The target is Cas6/Cse3/CasE, a type I-E CRISPR-associated protein from Bifidobacterium. The site lies mostly on its strands, with a helix contributing along one side.

Target sequence: MPLFTRVTLNPVNPDVRKVLRSPEAIHAVVNAATSGSSRPLWRLDGDRLYIVSDQLDTDRLEARLGKPIINTLDYQPFLDKLQNGETRRFALTATPVISKDGKRTPLRTPTGMHQWAERKLIQTGACLDALDILDVHATQFNRQGRKLTFHTVEYTGVLTVTDRDKLTHAMLAGIGHGKAYGLGLMLLF

Starting minibinder, 67 residues: KKTEAERAKIKGEFELFDFLAFVAIAKNQNGSEEQRERFDEEAREEAEQFARERAERIAALRADRER

The predicted pose of the binder on its target:
């Protein structure tokens, strides 16, 4: 049973501030709270942390995040109502890359970033009707002594559902790379 | 490079999108029709408050940056 959780944080709490400054720390908190075989997705938005997961241990969230307000919803009824031919607005924070000779290269041009979104949606059971690129930035992390850099794009737009089962699977699995770093959680609304 | 006002507008749009997605999911929870209707009204009110607060933040940053 897929869960959609909103965690409302106290941004002046020192433990919260420490975690929010580090995507690696957010990743660790989310993984601890969703432990098992699930592959959680998350997205940080100001003082709200959104999590998509198969399970959630609220005690483990509270151990690292103080006393947040936690609202957990069953995601399945929303996903079940999606129908082929339906149009929806979407938002997605992702890292657009192209694979060439087994190597991933960031797509940095507006055309490349647009074509990536179009291809990715086709591959996941939708087609792109309209696209806005709201922001482009580089995100850097330290992992195991290495710096990782993600070319990060904030997409919004309109899509038409073409294969609802494929699309819902992709929404739960994440779209593109960087799931551990808060990328790939596509929202429909 | 984006200005602080432009960054605040972008941030405000993400906050609204994330909230609208949460509301859309919340509307599809199992429960009585009365509970869904009450939740819909509460969610609409919260979305309107988010939008007003976002517009006020953007306007304040714009006024501060105009010279």
């Amino acid at each position: 049973m897929p869960l959609f959780t909103r965690v409302t944080l106290n941004p002046v709490n020192p433990d919260v501030r420490k975690v929010l400054r580090s995507p690696e720390a957010i990743h660790a908190v989310v993984n601890a709270a969703t432990s098992g075989s699930s592959r959680p997705l998350w997205r940080l938005d100001g003082d709200r942390l959104y999590i998509v997961s198969d399970q959630l241990d609220t005690d483990r969230l509270e151990a690292r995040l103080g006393k947040p307000i936690i609202n957990t919803l069953d995601y399945q009824p929303f996903l079940d109502k999606l129908q082929n031919g339906e149009t929806r607005r979407f938002a997605l924070t992702a890292t657009p890359v192209i694979s060439k000779d087994g190597k991933r290269t960031p797509l940095r041009t507006p055309t490349g970033m647009h074509q990536w979104a179009e291809r990715k949606l086709i591959q996941t059971g939708a087609c792109l009707d309209a696209l806005d690129i709201l922001d482009v930035h580089a995100t850097q992390f330290n992992r195991q002594g290495r710096k990782l850099t993600f070319h990060t794009v904030e997409y919004t737009g309109v899509l038409t559902v073409t294969d609802r089962d494929k699309l819902t699977h992709a929404m739960l699995a994440g779209i593109g790379h960087g799931k551990a770093y808060g990328l790939g959680l596509m929202l429909l609304f | 490079k984006k200005t602080e006002a432009e960054r605040a507008k972008i941030k405000g749009e993400f906050e609204l999108f994330d909230f609208l997605a949460f509301v859309a999911i919340a509307k599809n929870q199992n429960g009585s029709e009365e509970q869904r209707e009450r939740f819909d009204e509460e969610a609409r009110e919260e979305a309107e408050q988010f939008a007003r607060e976002r517009a006020e933040r953007i306007a304040a940053l714009r006024a501060d940056r105009e010279r």

The binder's first helix makes most of the contacts. It covers hydrophobic surface around target F4, L73, F78, L134 and F189, and crosses a charged patch formed by target R43, D45 and E154. All structures and binding outcomes here come from computational prediction, not measurement. Each mutant carries one binder mutation and is compared with the parent sequence, meaning the best design up to that point.

In the F14R mutant, predicted recognition of the target is better. The phenylalanine lies against target R43, L134 and E154. The arginine forms salt bridges with target D45 and E154 and hydrogen bonds to T93 and the L44 backbone. A polar side chain seems to suit this patch, even with the like charge of target R43 nearby. F14R is carried forward.

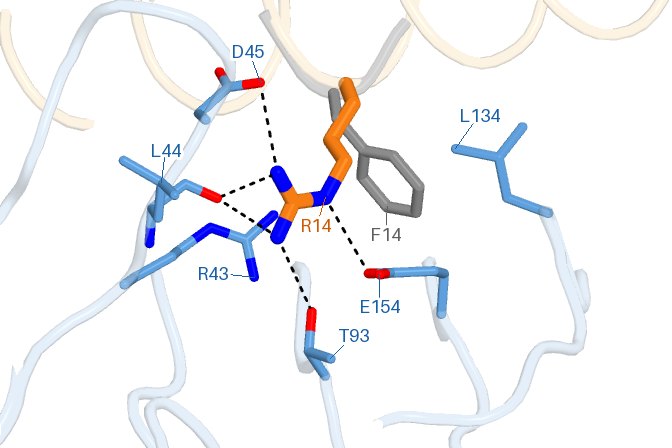
F14R with target R43, D45, T93 and E154; the old side chain is gray, the new one orange and target residues blue. The close-ups each come from a single predicted structure, whose polar contacts are dashed; the description keeps to bonds found in a majority of the models.

Set against the parent sequence, the D18A mutant is predicted to bind tighter. The aspartate pairs with target R43 but also sits close to the negative D45. Alanine gives up the salt bridge and rests against target D45 and Y50, so relief of the repulsion probably outweighs the lost pairing. D18A is kept.

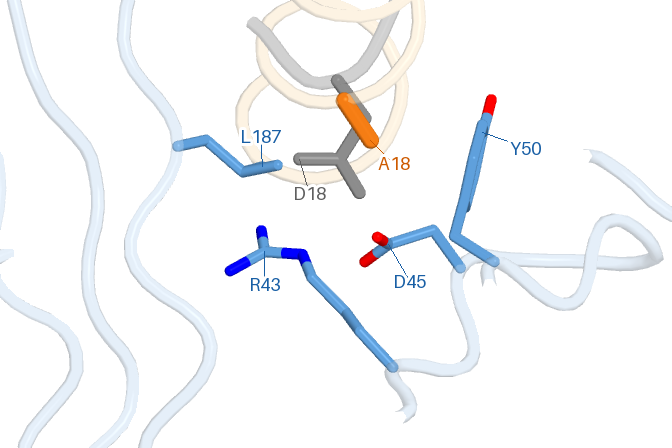
D18A with target R43, D45, Y50 and L187.

The modelled interaction of the N28D mutant keeps about the strength of the parent sequence. Both side chains lie against target P77, F78 and K81. The hydrogen bond to that lysine becomes a salt bridge with no evident benefit, and the binder retains N28.

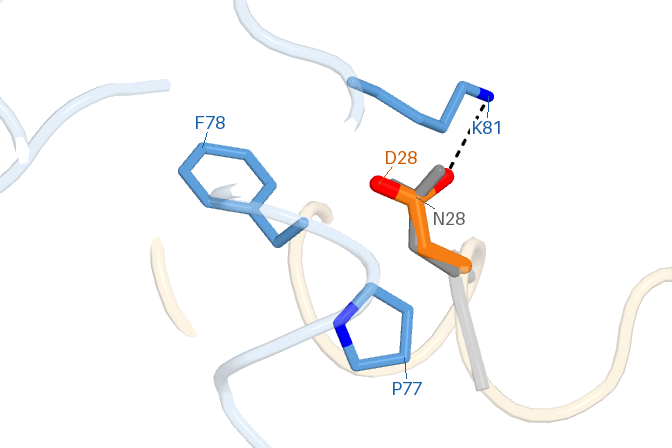
N28D beside target P77, F78 and K81.

With the reversion R14F, predicted recognition is poorer. The ring contacts target A91, L134 and E154 but cannot make the arginine's hydrogen bonds or salt bridges, and binder K2 and E13 also lose contacts. This again suggests a preference for polarity here, and R14 stays.

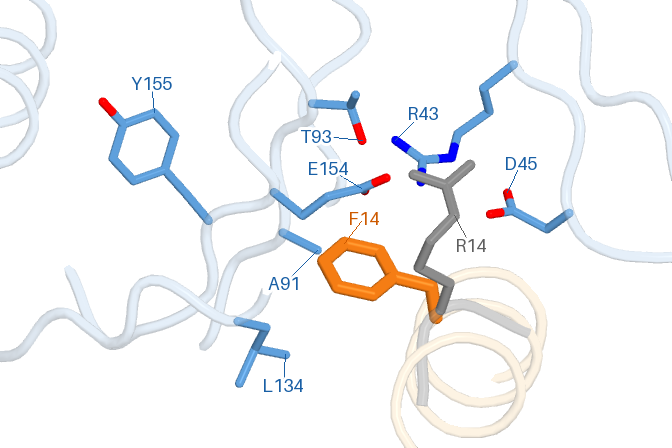
R14F among target D45, A91, L134 and E154.

Compared with the parent sequence, the K9F mutant is expected to bind tighter. The lysine has no stable partner on the target, whereas phenylalanine reaches target L134. Extra cover for that hydrophobic side chain is the likely benefit. K9F joins the parent sequence.

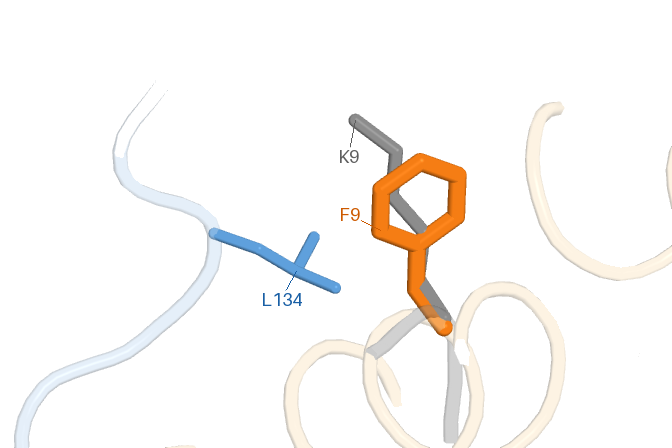
K9F next to target L134.

The computed interaction of the E15Y mutant loses strength. The glutamate lies against target D45 and G46. Tyrosine contacts target D45 and R48 and hydrogen bonds to D47 and R48, while binder A18 loses touch with target D45. These contacts do not readily explain the decline, and the binder keeps E15.

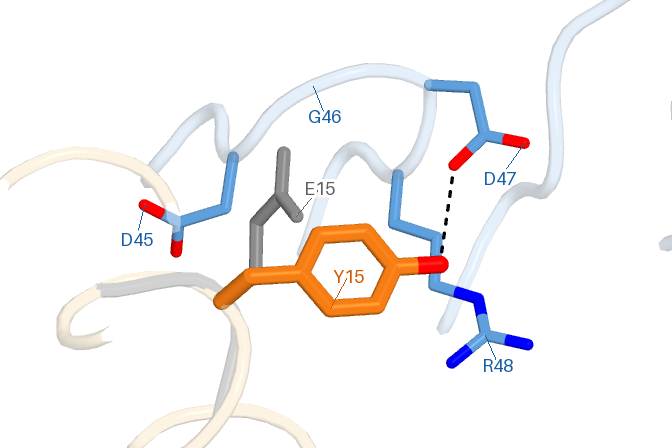
E15Y with target D45, G46, D47 and R48.

In the R14Q mutant, recognition is predicted to be essentially intact. Glutamine replaces the arginine's whole network with a hydrogen bond to target E154. Given the poorer showing of phenylalanine, the position appears to need a polar partner for that glutamate more than a positive charge. R14 remains in the parent sequence.

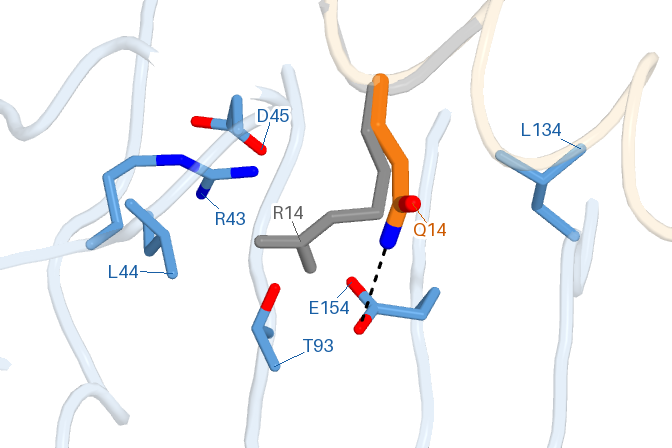
R14Q among target R43, D45, T93 and E154.

The K2L mutant and the parent sequence are predicted to bind about the same. The lysine, in a loop at the binder's N-terminus, pairs with target D135 and hydrogen bonds to the V136 backbone. Leucine only grazes the aspartate, so these bonds probably add little. K2L is not adopted.

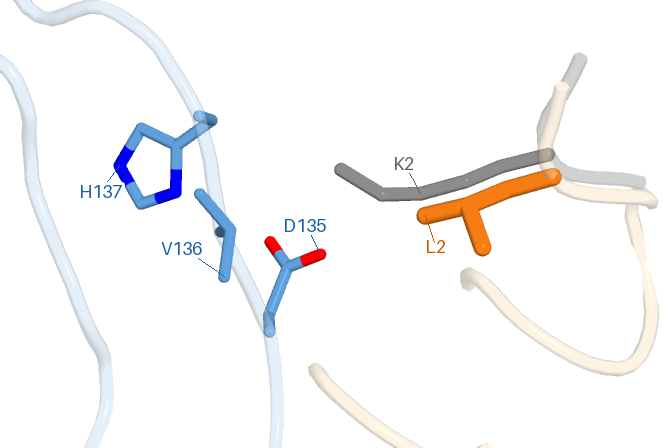
K2L near target D135, V136 and H137.

The interaction made by the A24F mutant holds roughly the same predicted strength. Alanine already touches target F78, and the ring extends the contact to target F189. There seems to be room for bulk but no reward for it, so the binder keeps A24.

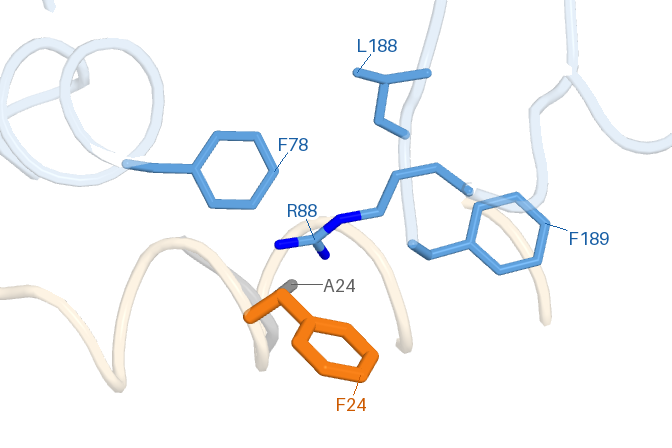
A24F with target F78 and F189.

With L20M, modelled recognition is about unchanged. Leucine and methionine both rest on target F189, and either hydrophobic side chain appears adequate. The leucine stays.

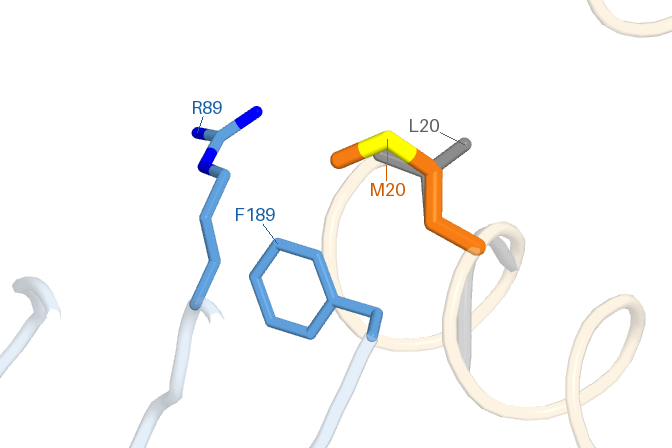
L20M beside target R89 and F189.

Relative to the parent sequence, the F19M mutant is predicted to bind more weakly. The phenylalanine only brushes target R6, R48 and Y50, and methionine brushes the latter two. Such light contacts explain little, although the ring might help hold the binder's helices in position. F19 is retained.

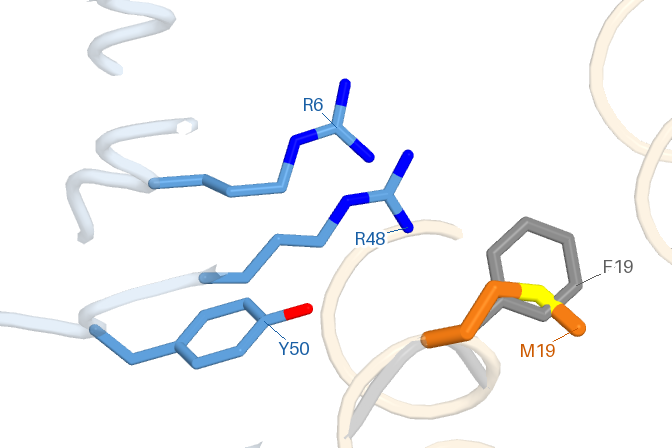
F19M near target R6, R48 and Y50.

The F17W mutant makes an interaction of about the same computed strength as the parent sequence. Both rings sit on target A91, T156 and F189, and tryptophan also reaches target L134. Phenylalanine seems to cover this surface well enough, and it stays.

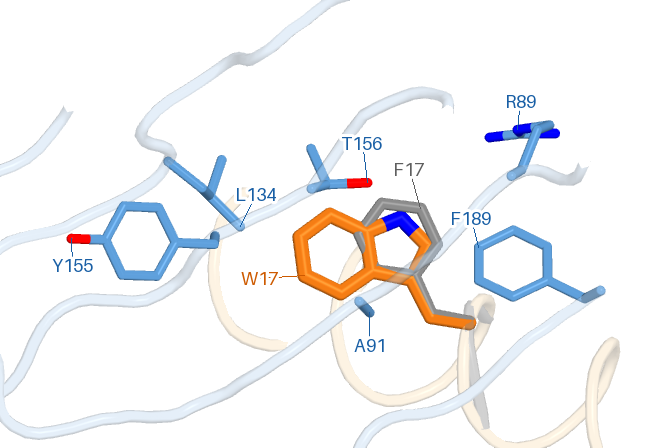
F17W with target A91, L134, T156 and F189.

In the F9D mutant, predicted recognition is far poorer. Aspartate finds no lasting contact in place of the ring's packing against target L134. Binder I10 also comes off that leucine, although binder F17 now touches it. A short, charged side chain probably suits this hydrophobic spot badly, and the neighbouring target D135 may repel it. The binder keeps F9.

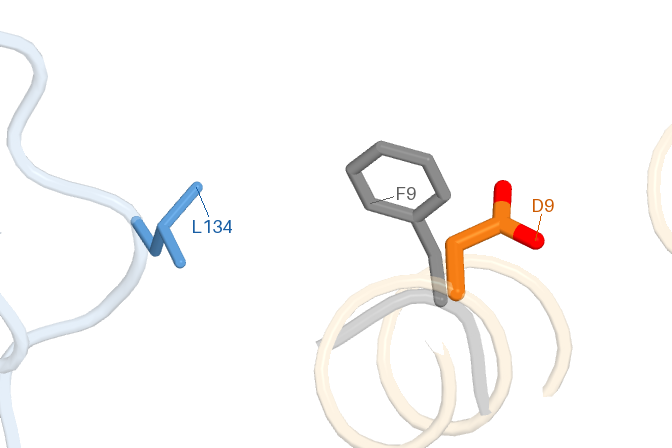
F9D next to target L134.

The N28S mutant is expected to bind much like the parent sequence. Serine stays against target P77 and F78, trading the contact with K81 for a hydrogen bond to the F78 backbone. Asparagine, aspartate and serine all fare alike, so bonding to the target lysine looks dispensable. N28S is not taken forward.

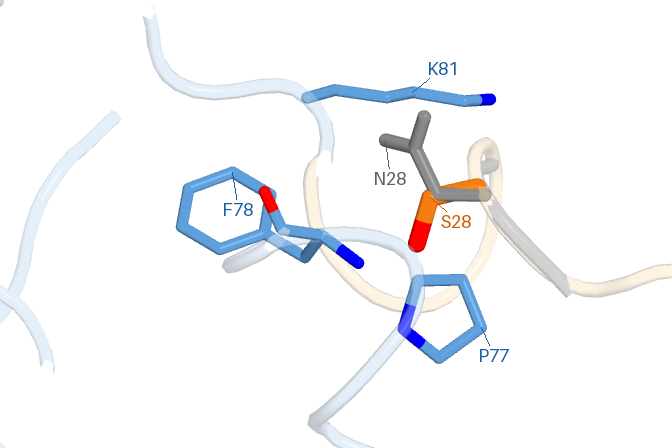
N28S beside target P77, F78 and K81.

The modelled interaction of the G31F mutant gains strength over the parent sequence. The glycine, in the loop after the binder's first helix, has no persistent contact, and phenylalanine only skims target L73. Elsewhere, binder E46 gains a salt bridge with target R6, and binder R14 a backbone hydrogen bond with target R43. The ring's own contact hardly explains the gain, which may be an indirect effect of a less flexible loop. G31F is carried forward.

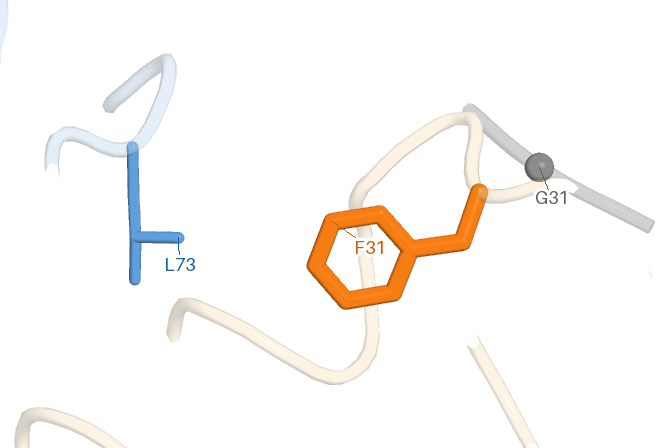
G31F near target L73.

In the E46W mutant, predicted recognition is about the same. The glutamate, on the binder's second helix, forms salt bridges with target R6 and R48, whereas tryptophan scarcely meets the latter. Binder F31 settles onto target L73 while binder F9 leaves target L134, so gains and losses may cancel. E46 stays.

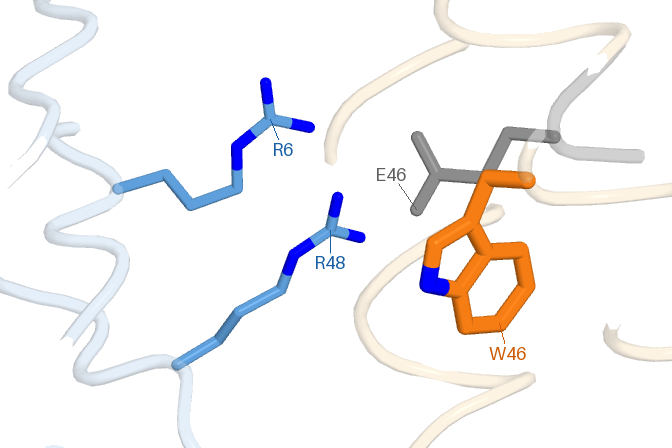
E46W with target R6 and R48.

The best design combines K9F, F14R, D18A and G31F. It is predicted to bind far better than the starting minibinder, and its interface is modelled with confidence.

Final sequence: KKTEAERAFIKGERELFAFLAFVAIAKNQNFSEEQRERFDEEAREEAEQFARERAERIAALRADRER

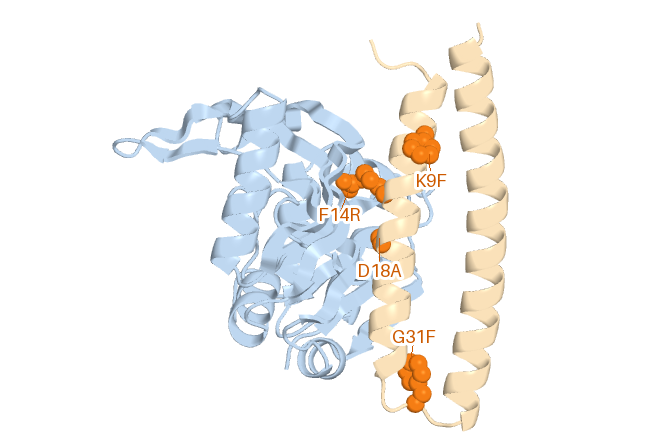
The final complex, with the target pale blue, the binder pale orange and side chains that differ from the start as orange spheres.

For this target, the predictions favor a helix with a largely hydrophobic face. Binder F9 and I10 cover target L134, binder F17, L20 and A21 gather around target F189, and binder F22 and I25 sit on target F4 and L73. Of these, positions 10, 21, 22 and 25 are not varied, so their role is inferred from contacts alone. At the charged patch, the preference is for arginine or glutamine at binder position 14, reaching target E154, and for a small neutral residue at 18. Phenylalanine is also favored at binder positions 19 and 31 despite little direct contact.

The choices to avoid, by the same predictions, are charge at binder position 9 (especially aspartate), phenylalanine at 14, tyrosine at 15, aspartate at 18 and methionine at 19. Binder positions 2, 17, 20, 24, 28 and 46 tolerate the mutations tried, but neither larger side chains nor an added salt bridge at these positions improves predicted binding.